A leucine set among acidic and basic side chains marked this site on the HTH domain-containing protein of Clostridioides difficile. Every structure and outcome described here was computed, and no binding was measured in an experiment.

The target sequence was: MNKRLLDIAELLLNSSDYITVDTIAEELKVSNKTIRNDLVILDEWLLEFNLSLDKKTGSGVIILGNEDIKLKVIRDINDKSNCIYAYSPEDRKLYICILS

The starting design, a 93-residue minibinder, was: SLNFKQMSKIEAIRSTREKVKKPYEKYLKTKSEEALRELQKVLSPVFKEFRKQGAPPYVIDLLRSILKRNPKQFFRTFELVVRMIMRRIREQQ

Modelled complex:
Amino acid sequence: MNKRLLDIAELLLNSSDYITVDTIAEELKVSNKTIRNDLVILDEWLLEFNLSLDKKTGSGVIILGNEDIKLKVIRDINDKSNCIYAYSPEDRKLYICILS
Amino acid sequence: SLNFKQMSKIEAIRSTREKVKKPYEKYLKTKSEEALRELQKVLSPVFKEFRKQGAPPYVIDLLRSILKRNPKQFFRTFELVVRMIMRRIREQQ
């Protein structure tokens, strides 16, 4: 996971409502196309934590799942010294550390 | 359905949002040490209530860390914690 993907994840994990792609793009200062491409990657990443990305036409996107899991993922993103948060196929063990 | 004790606890936890919102917004706007001390005065009993209702210690540590490192995000994470506690109270049967 690169920094932009982690920033999108943190924004959505903290949200109580759907956020439009336009709003995400404004917050991150990137194009809507970039956000849409990032959301495809993020959706697959979220499944590893038993979280899911739900899309609703006209309203945007939200992360669905257990709040306890959301808070643990937010903690791991926020505490960059606890585990290596950089995403790579070789670093799959680090995602287990995030869940433990 | 929820019993009266569960509903009372949920409302107490929900009301913490209003208690925290104005001091938090003042701190965000001013970034003054006085506004931070006022916010922390409000947060101290709120965090004690969260722990009383079963929030794990790491949740309180997380909220403190976010307030220091990324205060613009604090209230969204605070609201997520409120929802987590309310869900746990609803599941007490």

That leucine, target Leu71, shared a helical face with Glu67, Asp68, Lys70, Lys72, Ile74, Arg75 and Asn78, while Asn14 lay on another helix. The binder met this surface with its third helix, carrying Tyr58, Leu62, Ser65 and Arg69, and its fourth, which made contacts from Gln73 to Arg88. Each mutant was built from the current lead, the best design so far, and compared with it. All mutations were in the binder.

Ile66Met was predicted to bind more weakly than the starting design. Ile66, on the third helix, had only grazed target Ile74 and Asn78, and with methionine the complex could not be modelled confidently. So marginal a contact did not readily explain the loss.

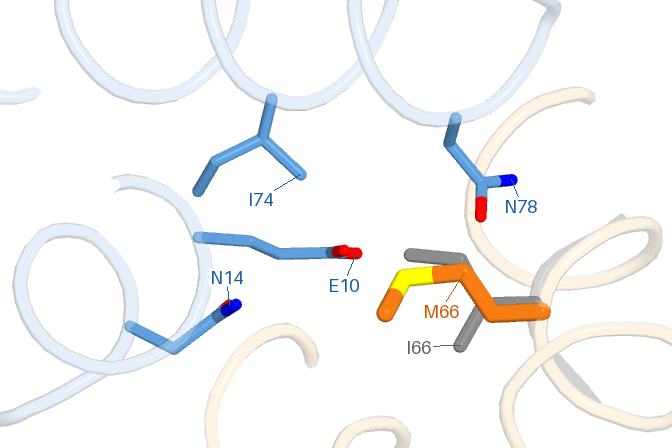
Ile66Met near target Glu10, Asn14, Ile74 and Asn78, with the old side chain gray, the new one orange and target residues blue. Each close-up shows one of several predicted models, with close polar atoms joined by dashes; the discussion ignores those that don't recur across predictions.

With Gln73Tyr, predicted affinity rose sharply. The glutamine had rested against target Asn14, whereas the tyrosine also covered Glu10 and Leu11, its broad ring probably burying more surface. Elsewhere, binder Met84 reached target Asp68 and binder Arg83 left target Ser16. This mutant became the current lead.

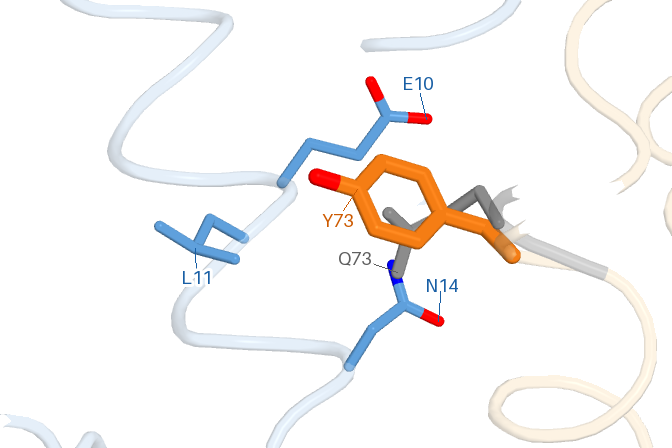
Gln73Tyr with target Glu10, Leu11 and Asn14.

Arg87Ala was predicted to be severely damaging. Late in the fourth helix, the arginine had formed a salt bridge with target Glu67, while alanine kept no lasting contact. Reaching this acidic patch seemed to require a long, positively charged side chain.

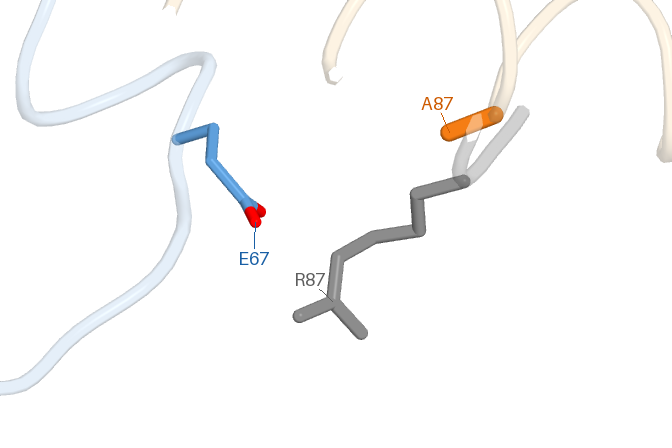
Arg87Ala with target Glu67.

Predicted binding was weaker for Ile66Val. The shorter valine still brushed target Asn78 but no longer Ile74, and binder Leu62 traded target Asn78 for Leu71. Since methionine had also fared worse, isoleucine's particular shape may have helped to position its neighbours.

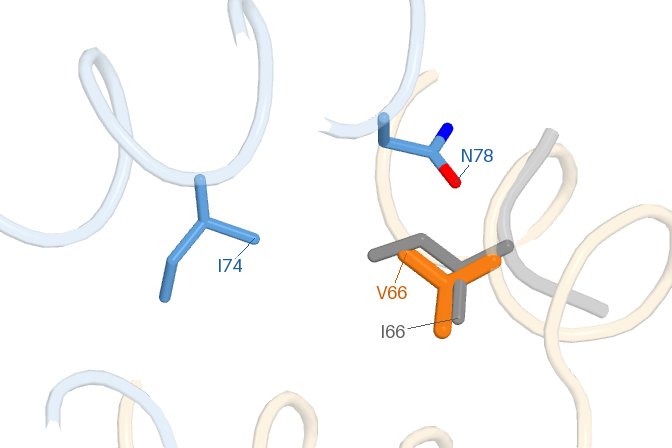
Ile66Val with target Ile74 and Asn78.

Val81Lys caused a steep fall in predicted affinity. Valine had nestled against target Leu71, and the lysine mutant had no reliable modelled placement. Burying a charge against a leucine means stripping away its water with nothing in return, a likely reason for the loss.

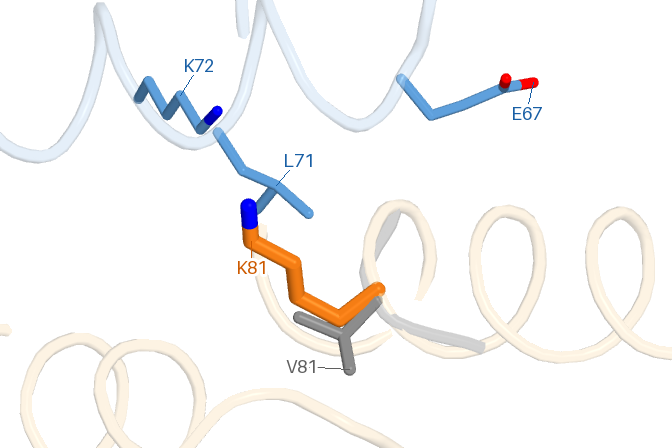
Val81Lys laid onto the earlier design's pose, with target Glu67, Leu71 and Lys72.

Arg76His was predicted to impair binding. Arginine had leaned on target Asn14; histidine kept that contact, touched Ser15 and hydrogen-bonded to the backbone of Leu13. However, binder Leu80 lost target Lys70, so the local gains may have come at the cost of packing one turn along the helix.

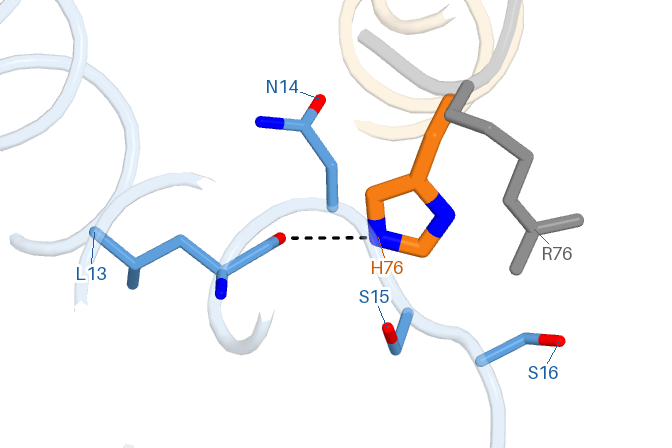
Arg76His with target Leu13, Asn14, Ser15 and Ser16.

Arg83Lys was predicted to bind more tightly. Arginine had scarcely reached target Glu67, whereas lysine settled against it, although binder Leu80 gave up its own contact with that residue. The charge was unchanged, so the slimmer side chain probably just fitted better. The mutation joined Tyr73 in the current lead.

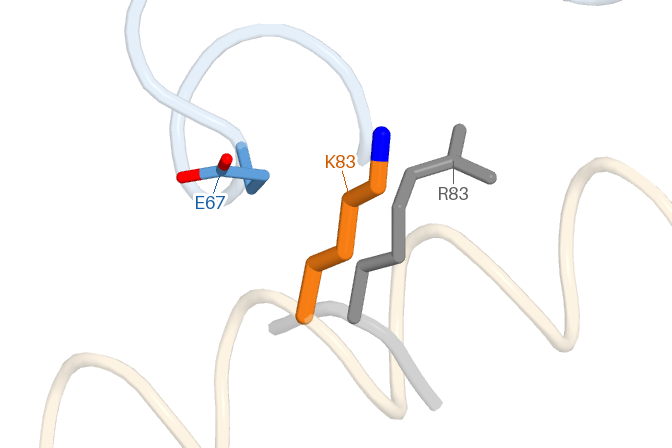
Arg83Lys with target Glu67.

For Leu80Val, predicted binding was much weaker. Leucine had lain against target Lys70 and Leu71, in the middle of the interface, and valine left the binding arrangement uncertain. Valine is shorter and less at home in a helix, and either could have mattered.

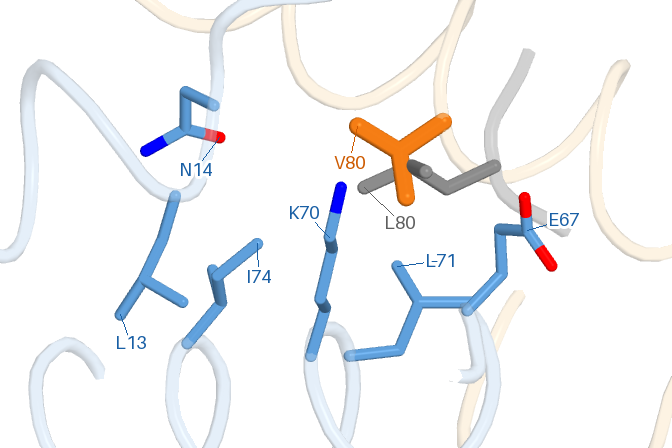
Leu80Val with target Leu13, Asn14, Glu67, Lys70, Leu71 and Ile74.

Arg69Ala was predicted to impair binding badly. From the third helix, arginine had made a salt bridge with target Glu10 while hydrogen-bonding to and lying along Asn78. Alanine held no persistent contact, apparently removing a link between separate target helices.

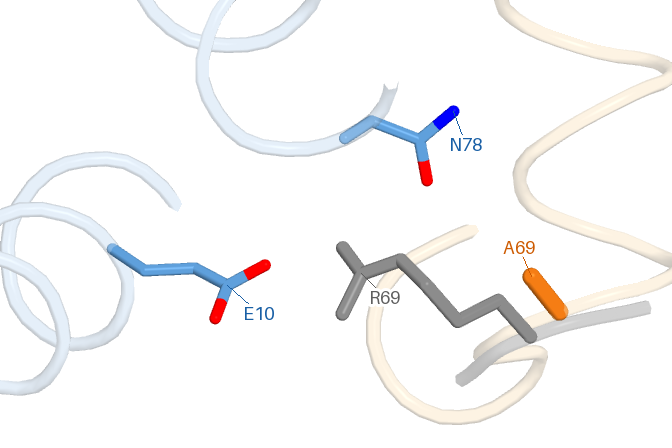
Arg69Ala with target Glu10 and Asn78.

Predicted affinity also fell a long way with Arg87Leu. In the current lead, the arginine paired with both Glu67 and Asp68 of the target, while the leucine mutant could not be placed with confidence. Together with the alanine result, this suggested that hydrophobic bulk was no substitute for charge.

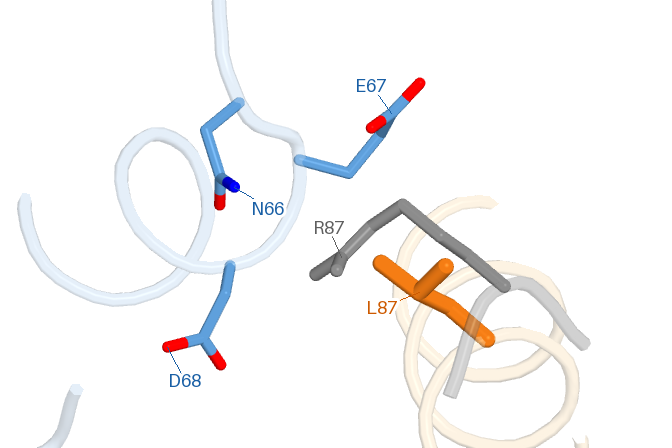
Arg87Leu with target Asn66, Glu67 and Asp68.

Tyr58Val was predicted to bind far more weakly. The tyrosine ring had rested against target Lys72 and Arg75, and valine gave no dependable model of the complex. Aromatic faces suit the long stems and cationic tips of such residues, which a short valine probably could not reach.

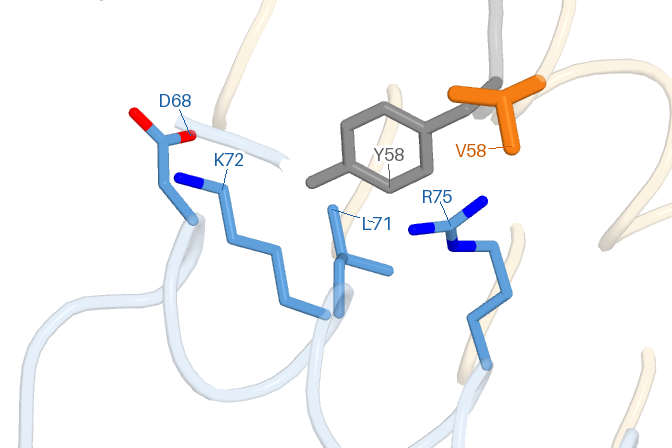
Tyr58Val with target Asp68, Leu71, Lys72 and Arg75.

Leu80Phe was predicted to be highly damaging. Leucine's contacts with target Lys70 and Leu71 gave way to an uncertain arrangement. With both a smaller and a larger hydrophobic residue faring poorly, this position appeared to be selective for shape.

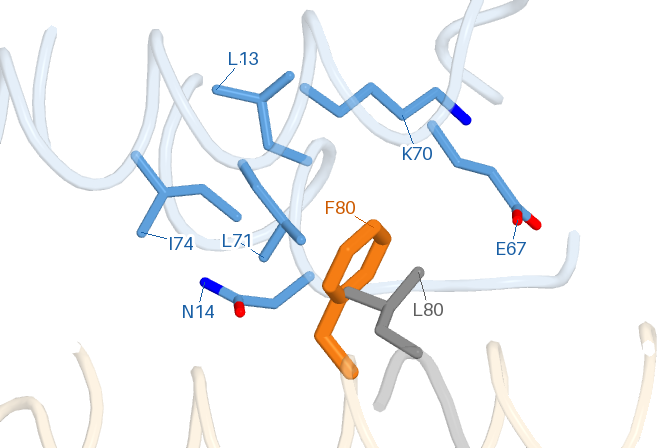
Leu80Phe with target Leu13, Asn14, Glu67, Lys70, Leu71 and Ile74.

Tyr58Ala/Arg76Gln/Lys83Gln greatly weakened predicted binding. The original residues had met target Lys72 and Arg75, Asn14 and Ser16, and Glu67, respectively, and no trustworthy complex emerged without them. Losing the ring was a plausible cause, given Tyr58Val, but the mutations could not be judged separately.

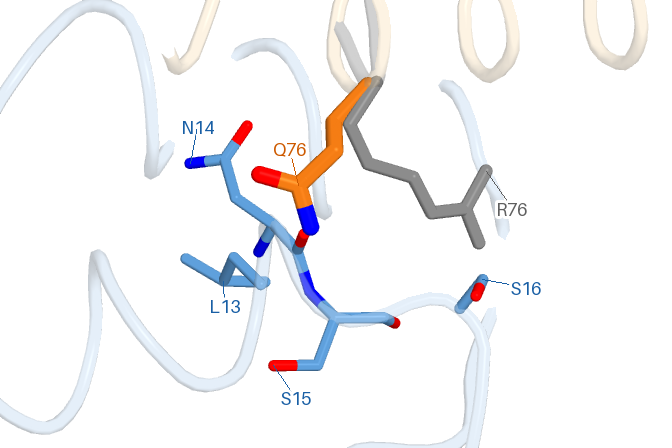
Arg76Gln laid onto the earlier design's pose, with target Leu13, Asn14, Ser15 and Ser16.

Predicted affinity dropped steeply for Tyr58Asn/Leu80Lys/Met84Tyr, which likewise lacked a convincing modelled complex. It removed the ring beside target Lys72 and Arg75, put a charge where leucine had met Lys70 and Leu71, and added bulk where methionine had touched Asp68 and Leu71. Any of these could have contributed.

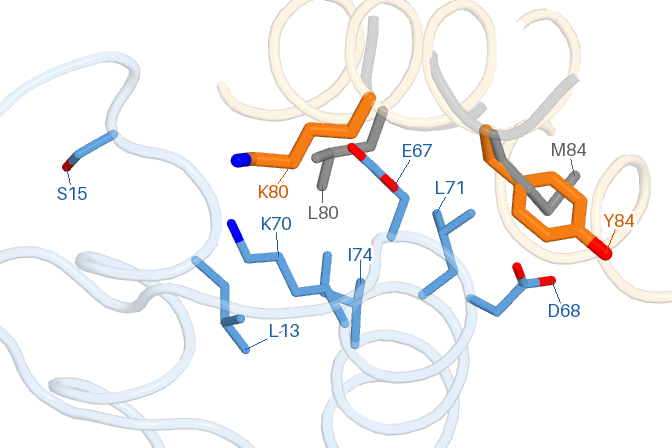
Leu80Lys/Met84Tyr laid onto the earlier design's pose, with target Glu67, Asp68, Lys70, Leu71 and Ile74.

Tyr58Glu was predicted to bind more weakly, though the penalty was smaller than with valine. Glutamate kept the contact with target Arg75 but lost Lys72 and formed no salt bridge, while binder Arg76 came close to the like-charged target Lys70. An opposite charge apparently could not make up for the ring's surface.

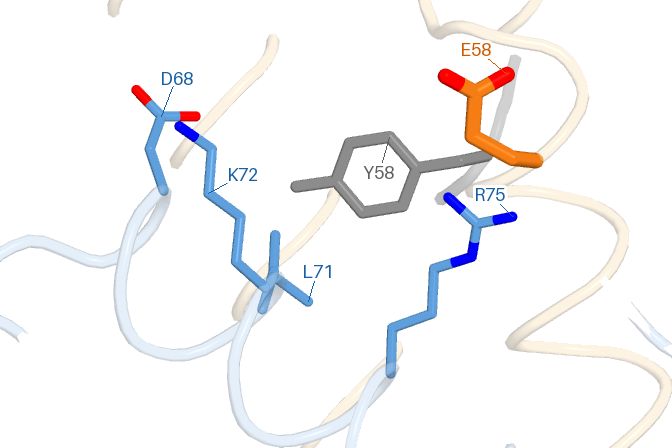
Tyr58Glu with target Asp68, Leu71, Lys72 and Arg75.

Met84Ser was predicted to be advantageous. Methionine had lain against target Asp68 and Leu71, whereas serine hydrogen-bonded to Asp68. A hydroxyl probably suited the carboxylate better than a greasy chain did, enough to offset losing Leu71 and the contact between binder Tyr58 and target Lys72. Ser84 was carried forward in the current lead.

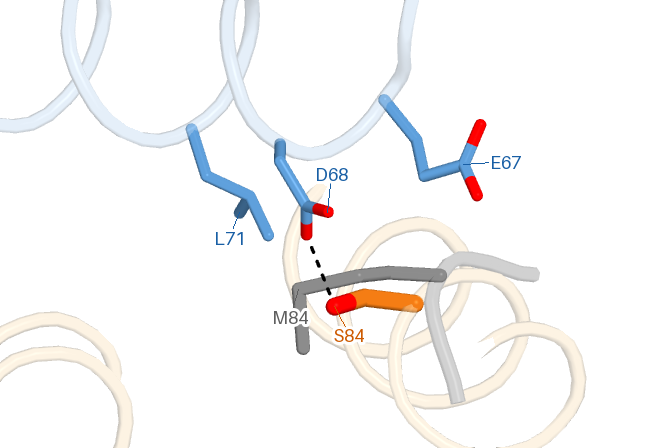
Met84Ser with target Glu67, Asp68 and Leu71.

With Arg76Glu/Leu80Gln/Arg87Val, predicted binding was far weaker and the placement unresolved. Arg76 had touched target Asn14 and Ser16 and sat near Lys70, so reversing its charge could have eased repulsion. Any such benefit was probably swamped by losing Leu80 against target Lys70 and Leu71, and Arg87 against Glu67 and Asp68.

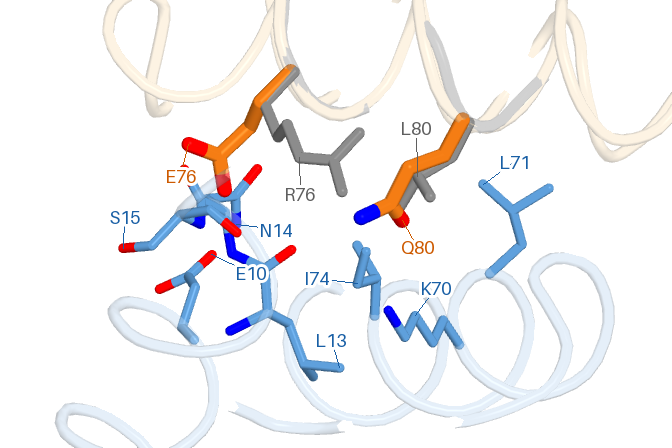
Arg76Glu/Leu80Gln laid onto the earlier design's pose, with target Leu13, Asn14, Lys70, Leu71 and Ile74.

Val59Thr/Leu80Met/Val81Ala was predicted to impair binding heavily. Methionine kept leucine's contacts with target Lys70 and Leu71 and added Ile74. However, Thr59 lost valine's faint touch on target Leu71, Ala81 only skimmed that leucine, and binder Arg87 lost its salt bridge to target Glu67. Thinner cover over Leu71 may have mattered, although no mutation was isolated.

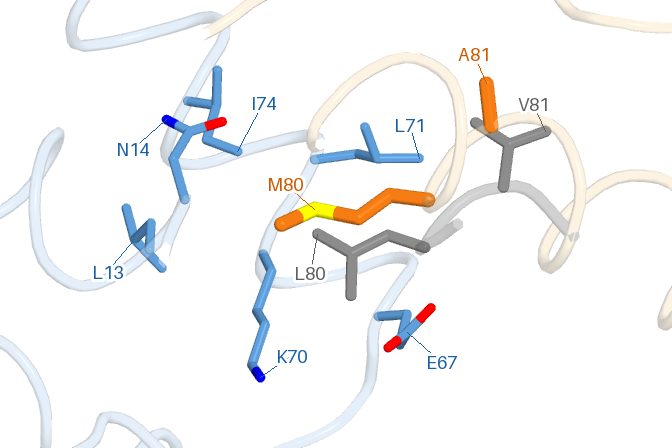
Leu80Met/Val81Ala with target Glu67, Lys70, Leu71 and Ile74.

Predicted affinity rose with Tyr58Trp/Lys72Arg/Arg76Gly. Tyrosine had been touching only target Arg75, while the larger tryptophan spanned Leu71, Lys72 and Arg75. Binder Arg72 kept the lysine's salt bridge to target Glu27. Glycine gave up Ser16 and most contact with Asn14 on the target but removed the positive charge near Lys70, and binder Thr77 gained a backbone hydrogen bond with Asn14. Broader packing and less repulsion may both have helped, but the credit belonged to the set, which became the current lead.

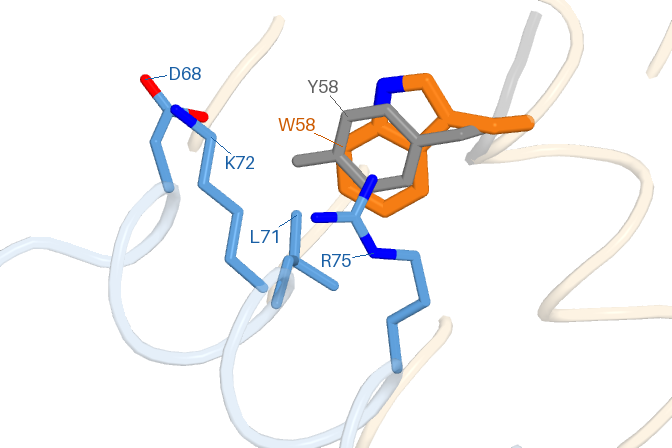
Tyr58Trp with target Asp68, Leu71, Lys72 and Arg75.

The best design overall thus carried Tyr58Trp/Lys72Arg/Gln73Tyr/Arg76Gly/Arg83Lys/Met84Ser. It was predicted to bind far more tightly than the starting design, with a confidently modelled interface.

Its sequence was: SLNFKQMSKIEAIRSTREKVKKPYEKYLKTKSEEALRELQKVLSPVFKEFRKQGAPPWVIDLLRSILKRNPRYFFGTFELVVKSIMRRIREQQ

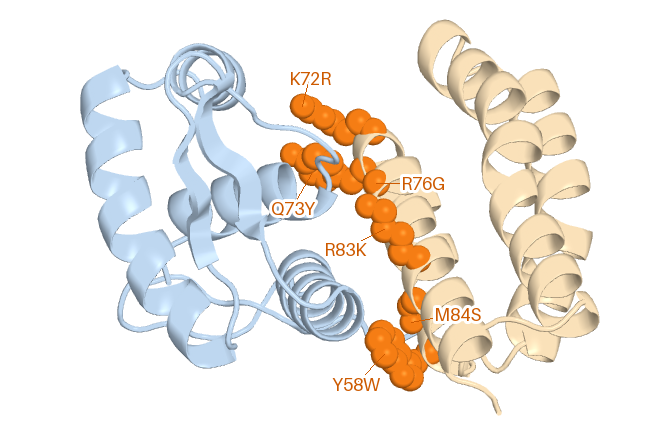
The whole final complex, with the target pale blue, the binder pale orange and side chains that differ from the start as orange spheres.

For this target, the predictions favored a closely fitted hydrophobic centre, with binder Leu80 and Val81 over target Leu71 and binder Leu62 against target Ile74, Arg75 and Asn78. They favored aromatic rings on either side: tyrosine at binder position 73 across target Glu10, Leu11 and Asn14, and tyrosine or tryptophan at 58 against target Arg75 and its neighbours. The acidic Glu67 and Asp68 were best served by binder Arg87, Lys83 and Ser84. Binder Arg69 was worth keeping, although in the final model it lay against target Ser81, as was Ile66 despite its faint contacts. Hydrogen bonds from binder Ser65 to target Asn78 and Asn82 and from binder Thr77 to target Asn14, plus the salt bridge from binder Arg72 to target Glu27, completed the interface, though none was tested alone.

On the binder, the predictions argued against removing the ring at 58 or the arginines at 69 and 87, resizing Leu80, and burying a charge at 81. They also cautioned against judging a mutation by its own new contacts, which at times came with losses elsewhere in the interface.